User: The target is the bleomycin resistance protein from Bacteria, and the binder is a 67-residue minibinder.
Target sequence: MEPLADPDARARSSGSGAIPDGGFSALTPELSVQDLDVSLRFWCDCLGFTVAYDRPAARFAYLVRGKAHVMLCQINGRWDTGELLHPFGRGVNFQILVERLDPILATLEAARWPLFEVPSEAWYRAGPVEAGQRECLVQDPDGYLVRLAEILGQRSPTPPPPARVPEPPRQPAPDSLPTSRRIPQ
Starting binder: MRDERELRYYEDRFERLLRNLDDPAAVEEAFRLLEEMESRFPDSPEARAILRDYGIEFGAAYLRHLR

Predicted structure:
């Protein structure tokens, strides 16, 4: 069995990479993870993120995929607002907009990774229009829920409401979501 | 209950397989067993939760073996 990454090599490195092109995102979640190496394989190999920079001695990595930015840090107690219980991130989902969903579905299938919800098309009210996306849900190794969304466009509601005060946006009810399953082969 | 006892059978099998993740054959057996359980309990919320939790564990093990 090959050892995990050489700790002496990581201790001698002050980190690698650079600040993302275009700068930091205005909102970047930092996820506490149990095993950074497994999380990096999932977020990079399955979801198509790349490491912009890391700090190996701190077990930290800054990931980017287009405009989506995520930080991963192996658990060290710093961010524990309470006891961390699997699945992590309860009540939160991270929506990540992607140009095409199918390549990510193919990598998840090749990795034999289960989905939380299979791909489906959803249209929901966004002010004067309905916004559509093809989406699936997948949990990362620690249970953080990711909503991968391919934008389908906008359409008129059926029928359009009278022209007056716009209605507040509404979201699909989560209690009716389909059960997650592996992509059939 | 019959369903509860059958779900426990699968959980016991998965727990044994989790102790043997270094063996690629154990990971392959786990995936076969996950597919079997899914086909047997398509409408069970309890089975769905078990499949999801163990699927992630074995998926993580599979990712380690790939690289």
């Amino acid at each position: 069995m090959e050892p995990l990454a050489d700790p002496d090599a990581r201790a001698r490195s002050s980190g690698s990479g650079a600040i993302p092109d275009g700068g930091f995102s205005a909102l970047t979640p930092e996820l506490s993870v149990q095993d950074l190496d497994v999380s990096l394989r999932f977020w990079c190999d399955c979801l198509g993120f790349t490491v912009a920079y890391d700090r190996p001695a701190a077990r930290f990595a800054y990931l980017v995929r287009g405009k989506a930015h995520v930080m991963l840090c192996q658990i060290n107690g710093r961010w524990d607002t309470g006891e961390l219980l699997h699945p992590f991130g309860r009540g939160v989902n991270f929506q990540i907009l992607v140009e095409r969903l199918d390549p990510i579905l193919a990598t998840l299938e090749a990795a034999r990774w289960p989905l939380f919800e299979v791909p489906s098309e959803a249209w929901y009210r966004a002010g004067p229009v309905e916004a559509g996306q093809r989406e699936c849900l997948v949990q990362d190794p620690d249970g953080y829920l990711v909503r991968l969304a391919e934008i389908l466009g906008q359409r008129s509601p059926t029928p359009p409401p009278p022209a007056r005060v716009p209605e507040p946006p509404r979201q699909p009810a989560p209690d009716s979501l389909p059960t997650s399953r592996r992509i059939p082969q | 209950m019959r369903d509860e006892r059958e779900l426990r059978y699968y959980e016991d099998r998965f727990e044994r397989l989790l102790r043997n993740l270094d063996d690629p054959a154990a990971v392959e057996e786990a995936f076969r067993l996950l597919e079997e359980m899914e086909s047997r309990f398509p409408d069970s919320p309890e089975a769905r939760a078990i499949l999801r939790d163990y699927g992630i564990e074995f998926g993580a093990a599979y990712l380690r073996h790939l690289r």
Every structure and every binding outcome discussed here is computed; none of it was measured. The first trial makes the change Leu66→Ala, near the end of the binder's third helix. How does it compare with the starting design?

Expert: Leu66→Ala leaves predicted affinity about where it was, so the starting design remains the current lead. Leu66 only grazes the target's Arg41, and the smaller Ala66 does the same. Trimming a side chain that makes so little contact probably costs little for that reason.

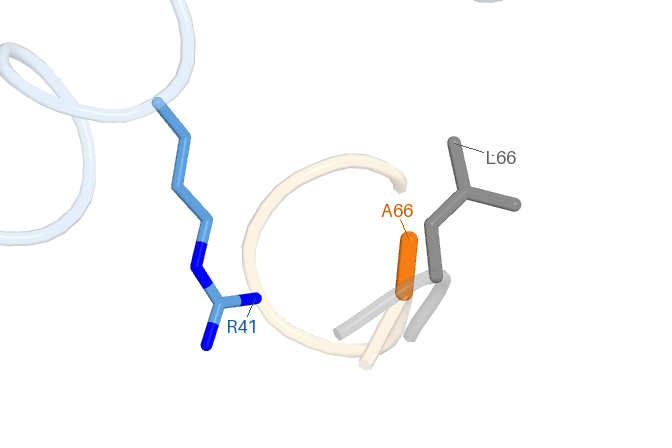
Leu66→Ala in close-up, with the old side chain in gray, the new one in orange and the target's Arg41 in blue. Throughout, dashed lines are the polar contacts of just the one model drawn; only those that persist from model to model count as bonds in the text.

User: The next trial is Arg64→Trp, also in the third helix. It swaps a positive charge for a large aromatic ring. What happens?

Expert: Arg64→Trp also comes out level with the current lead, and it is not carried forward. In the lead, the binder's Arg64 forms a salt bridge with the target's Asp35 and lies against Val38. Trp64 loses the salt bridge but keeps the contact with Val38. One inference is that the ring's nonpolar surface makes up for the lost charge pairing, or that the pairing was worth little to begin with.

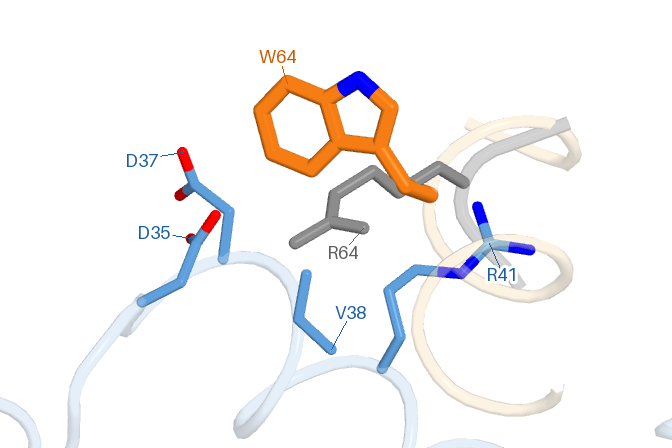
Arg64→Trp in close-up, with the target's Asp35, Asp37, Val38 and Arg41.

User: Then comes Arg48→Asn, at the start of the third helix. Does it matter?

Expert: Arg48→Asn makes no real difference to predicted affinity, and the current lead stands. Arg48 has no lasting contact with the target, and neither does Asn48. The position seems to lie outside the interface, which would explain why losing a charge there goes unnoticed.

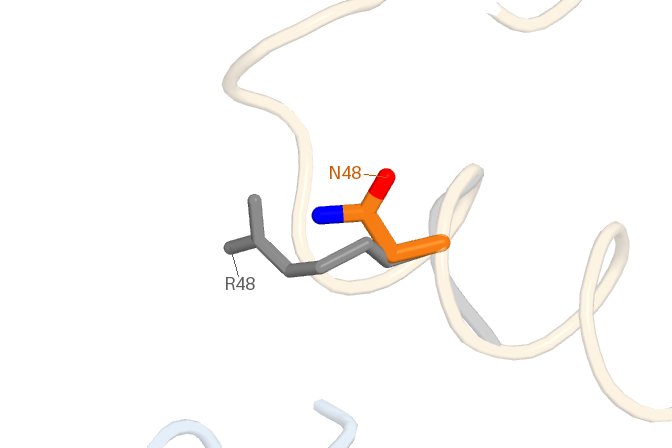
Arg48→Asn in close-up, with the old binder laid onto the new pose; no target residue is close enough to be drawn.

User: What about Ile56→Glu, in the middle of the same helix?

Expert: With Ile56→Glu, predicted affinity falls sharply, and the change is dropped. The binder's Ile56 sits against the target's Gln139 and Pro141. For Glu56, the modelling finds no placement it can trust, so there are no new contacts to read. The likely problem is a negative charge placed where a nonpolar side chain had been in contact, with the target's own Asp140 close by.

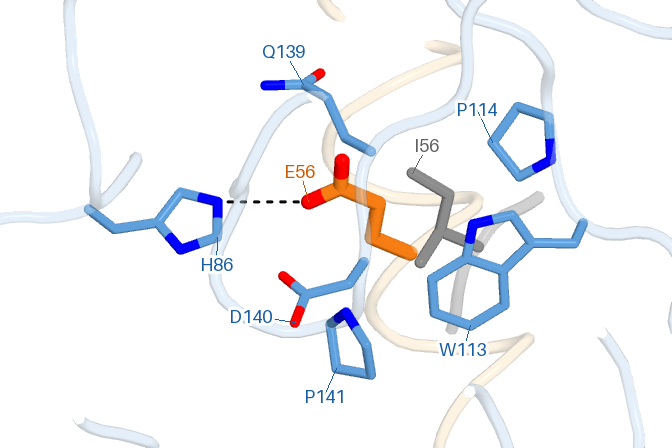
Ile56→Glu in close-up, with the target's His86, Trp113, Pro114, Gln139, Asp140 and Pro141.

User: The following trial is Ala60→Arg, one helical turn further along. It puts a long, charged side chain in place of a very small one. How does it do?

Expert: Ala60→Arg is neither superior nor inferior by the score, so Ala60 stays in the current lead. That is not what the contacts alone would suggest. Ala60 just brushes the target's Val38 and Trp113, whereas Arg60 lies against Val38 and Pro141, and its side chain hydrogen-bonds to the backbone of Pro141. The model shows more contact without a better rank, and nothing in the contacts says why.

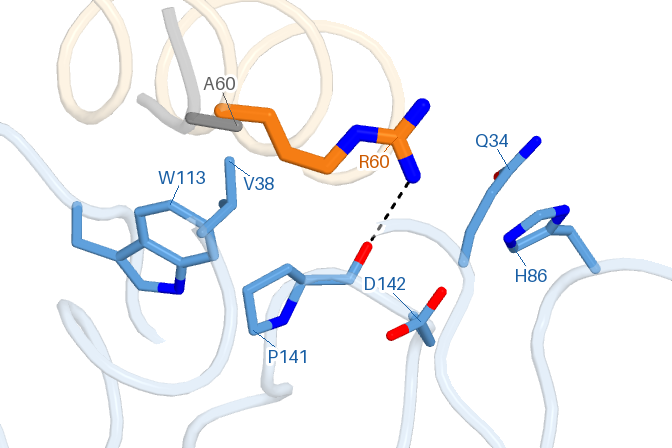
Ala60→Arg in close-up, with the target's Gln34, Val38, His86, Trp113, Pro141 and Asp142.

User: Next is Arg52→Asp, which reverses the charge at a position one turn before Ile56. What is the outcome?

Expert: Arg52→Asp is far inferior by the score, and the current lead is unchanged. The binder's Arg52 rests on the target's Phe116. Once it is Asp52, no dependable pose emerges. Asp is both shorter and oppositely charged, so it probably can't cover the ring as Arg does, though this trial can't separate size from charge.

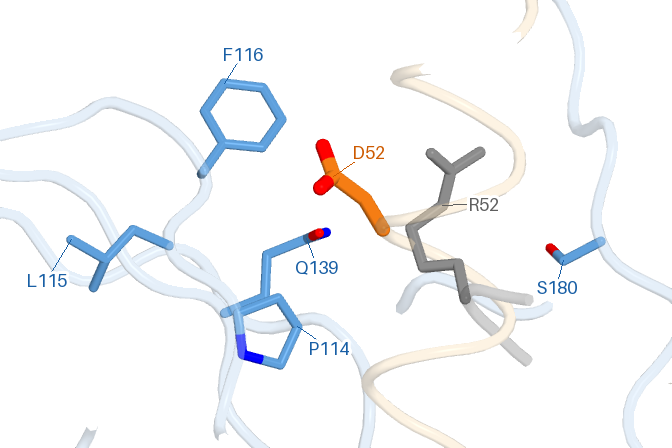
Arg52→Asp in close-up, with the target's Pro114, Leu115, Phe116, Gln139 and Ser180.

User: Now Leu63→Phe, towards the end of the third helix. Does the larger, aromatic side chain help or hurt?

Expert: Predicted affinity rises with Leu63→Phe, and the variant becomes the current lead. Leu63 touches the target's Phe42 and Trp113, and its backbone hydrogen-bonds to Arg41. Phe63 gives up that hydrogen bond but lies against Arg41, Phe42, Cys46, Ala111 and Trp113. The binder also shifts in its pose, and its Ile56 gains contact with Pro114. A plausible reading is that the bigger aromatic side chain fills this mostly nonpolar patch more fully.

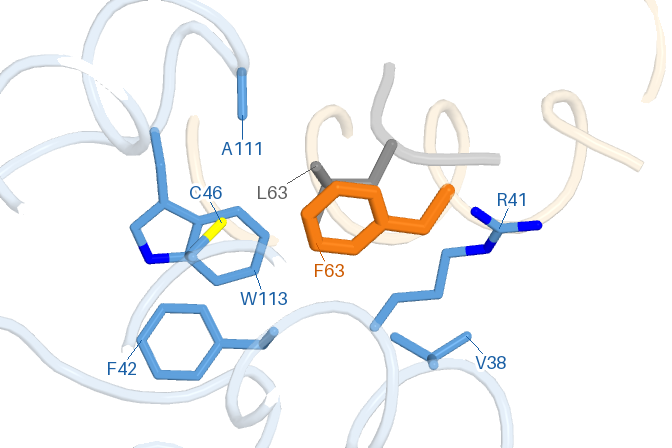
Leu63→Phe in close-up, with the target's Val38, Arg41, Phe42, Cys46, Ala111 and Trp113.

User: With Phe63 in place, the next trial returns to position 66, this time with Leu66→Gln. Does it fare like the alanine?

Expert: No, Leu66→Gln sends predicted affinity down by a large margin, and Leu66 is kept. In this lead, Leu66 lies firmly against the target's Arg41, a closer contact than in the starting design. Gln66 loses that side-chain contact and keeps only a hydrogen bond from its backbone to Arg41. The pose shifts too, and Ile56 loses its contact with Pro114. Perhaps the polar side chain is a poor substitute for a nonpolar one here. The alanine was tried before Phe63 arrived, so the two results aren't directly comparable.

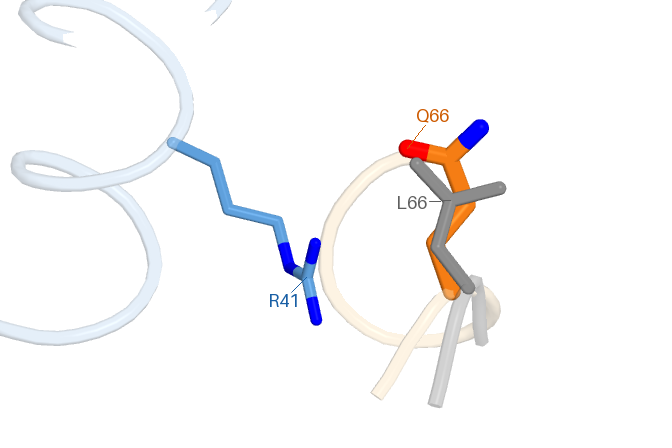
Leu66→Gln in close-up, with the target's Arg41.

User: Position 52 comes up again as Arg52→Ile, a nonpolar replacement instead of an acidic one. Is that any better tolerated?

Expert: It isn't: Arg52→Ile is far inferior by the score, and Arg52 remains. In the current lead, Arg52 covers the target's Phe116 and hydrogen-bonds to Gln139. Ile52 yields no pose the modelling can stand behind. Since an acidic and a nonpolar residue both fail, the position seems to need what Arg offers and they lack, namely length together with a positive charge.

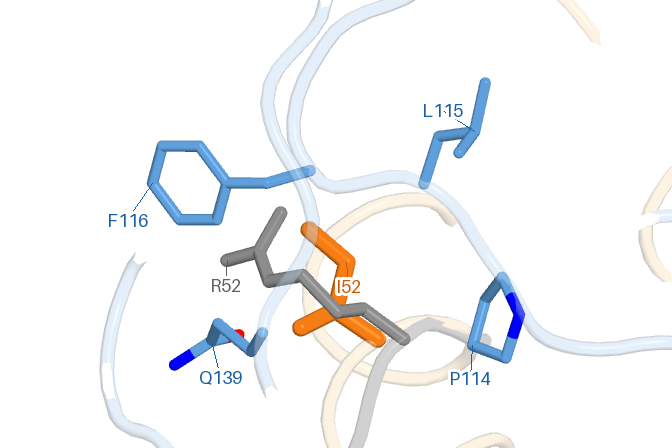
Arg52→Ile in close-up, with the variant laid onto the earlier design's pose and the target's Pro114, Leu115, Phe116 and Gln139.

User: Glu28→Asp moves to the second helix. It keeps the negative charge but shortens the side chain. Is that enough?

Expert: Glu28→Asp lowers predicted affinity, though not as drastically as the failures at positions 52 and 56, and it is not adopted. The binder's Glu28 forms a salt bridge with the target's Arg112, while Asp28 has no steady contact at all. The charge is the same, so the shorter reach is the likely cause.

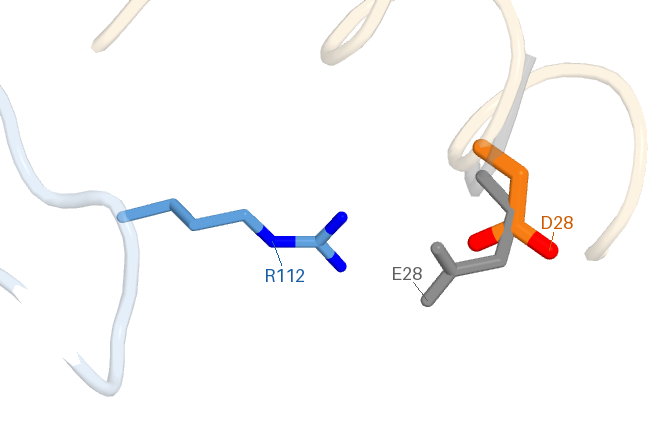
Glu28→Asp in close-up, with the target's Arg112.

User: The next trial joins two changes in the third helix, Asp53→Tyr/Ala60→Ser. What do they do together?

Expert: The pair Asp53→Tyr/Ala60→Ser is superior by the score and becomes the current lead. Neither Asp53 nor Tyr53 has a steady contact with the target. Ser60 lightly meets Val38 and Trp113, as Ala60 did, and now Pro141 as well. Elsewhere, the side chain of the binder's Arg52 gains a hydrogen bond to the backbone of Phe116. These are small differences, and they don't show which change is responsible or whether both are needed.

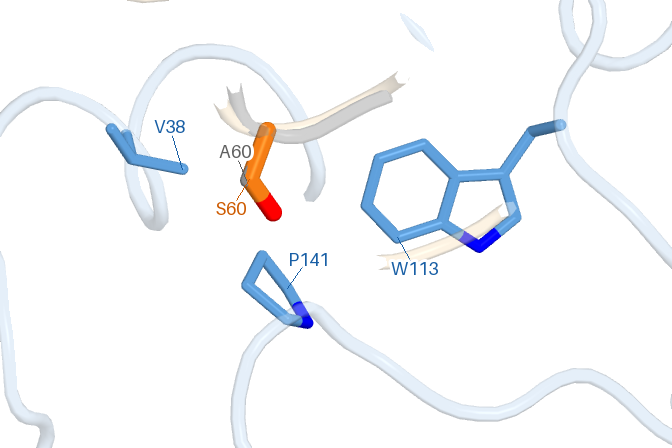
Ala60→Ser in close-up, with the target's Val38, Trp113 and Pro141.

User: Phe63→Tyr then adds a single hydroxyl group to the aromatic ring at position 63. How much can that matter?

Expert: A great deal, by the prediction: Phe63→Tyr makes predicted affinity drop steeply, and Phe63 stays. In the current lead, Phe63 touches the target's Val38, Arg41, Phe42, Ala111 and Trp113. Tyr63 keeps most of these but loses Ala111 and picks up Leu4, as the whole pose shifts. The added polar group may be unwelcome in largely nonpolar surroundings.

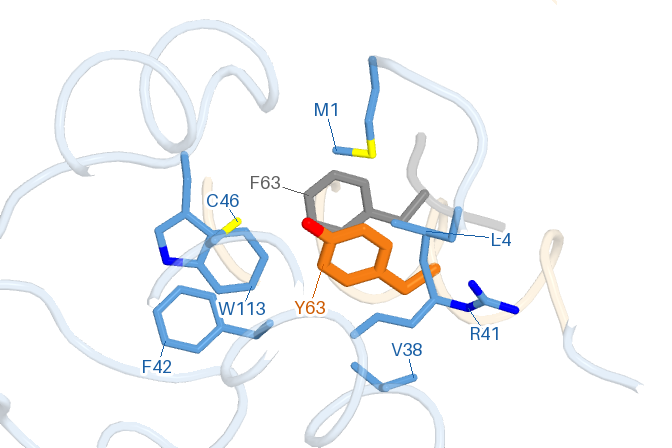
Phe63→Tyr in close-up, with the old binder laid onto the new pose and the target's Met1, Leu4, Val38, Arg41, Phe42, Cys46 and Trp113.

User: Another double change follows, Ile56→Phe/Arg64→Ala. One side chain grows and the other shrinks. What is the result?

Expert: Ile56→Phe/Arg64→Ala roughly ties with the current lead, which is retained. Ile56 lies against the target's Trp113, Pro114, Gln139 and Pro141; Phe56 instead meets His86, Trp113, Gln139 and Gly143. Ala64 loses the salt bridge with Asp35 and only skims Val38 and Arg41. The pose moves, and new contacts appear elsewhere, including a salt bridge between the binder's Arg52 and the target's Glu117. Gains and losses may cancel, but the pair can't show what either change does alone.

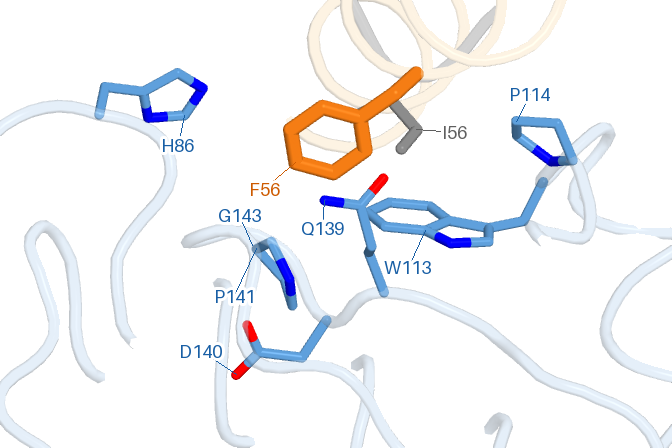
Ile56→Phe in close-up, with the old binder laid onto the new pose and the target's His86, Trp113, Pro114, Gln139, Asp140, Pro141 and Gly143.

User: Position 56 is then tested with Ile56→Asp, an acid shorter than the earlier Glu. Does the smaller size rescue it?

Expert: Ile56→Asp is far inferior by the score, so Ile56 is kept. The contacts with Trp113, Pro114, Gln139 and Pro141 have no trustworthy replacement, because the model settles on no reliable pose. Both acids fail here, whatever their length, which suggests that the negative charge is the trouble.

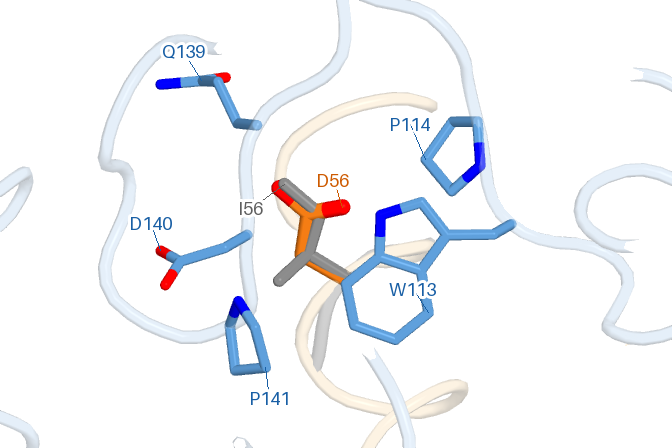
Ile56→Asp in close-up, with the variant laid onto the earlier design's pose and the target's Trp113, Pro114, Gln139, Asp140 and Pro141.

User: Arg67→Gln changes the binder's last residue, in the loop after the third helix. What does removing that charge do?

Expert: Arg67→Gln raises predicted affinity, and the variant takes over as the current lead. Arg67 just grazes the target's Arg41, which carries the same positive charge. Gln67 rests against Asp37 instead. Relief from the repulsion between two like charges is a reasonable explanation.

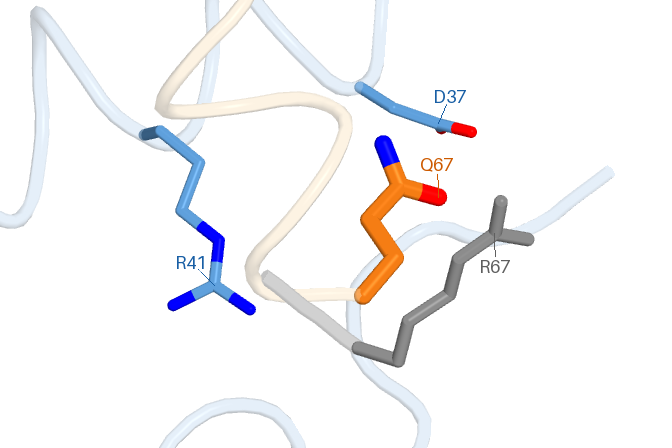
Arg67→Gln in close-up, with the old binder laid onto the new pose and the target's Asp37 and Arg41.

User: Which design finishes ahead, and how far has it come?

Expert: The last lead is the overall best. It combines Leu63→Phe, Asp53→Tyr/Ala60→Ser and Arg67→Gln, and its predicted affinity is far above that of the starting design.
Final binder: MRDERELRYYEDRFERLLRNLDDPAAVEEAFRLLEEMESRFPDSPEARAILRYYGIEFGSAYFRHLQ

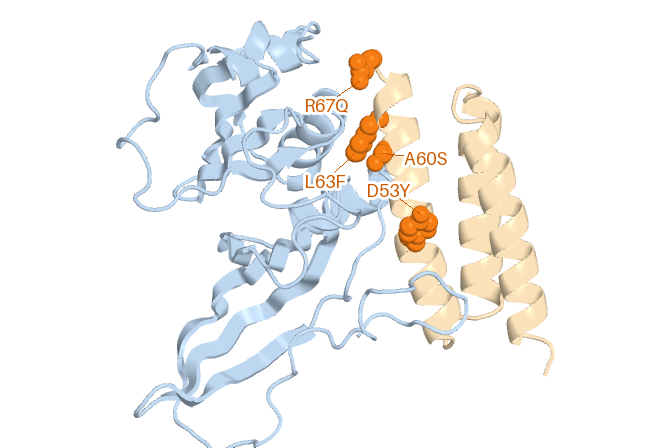
The whole final complex, with the target in pale blue, the binder in pale orange and the side chains that differ from the start as orange spheres.

User: What, then, does this target want from a binder?

Expert: The predictions favor a third helix that presents a nonpolar face with well-placed charges around it. Position 63 carries much of the interface and does best with Phe, set among the target's Val38, Arg41, Phe42, Ala111 and Trp113; Leu is weaker there, and Tyr much worse. Position 56 calls for a nonpolar side chain against Trp113, Pro114, Gln139 and Pro141. Acids should be avoided there, while Phe has been seen only alongside Arg64→Ala.

Position 52 should stay Arg, which covers Phe116, since neither Asp nor Ile can stand in for it. Position 28 needs an acid long enough to reach Arg112, so Glu rather than Asp. At position 66, a nonpolar residue is the safer choice next to Arg41: Gln does badly once Phe63 is present, and Ala has been tried only without it. At position 67, near Arg41 and Asp37, neutral Gln is preferred to Arg.

Other positions are more forgiving. Arg64 can become Trp with little effect, so its salt bridge with Asp35 doesn't look essential, and position 48 appears to be free. The benefit of Tyr53 and Ser60 belongs to the pair until each is tested alone.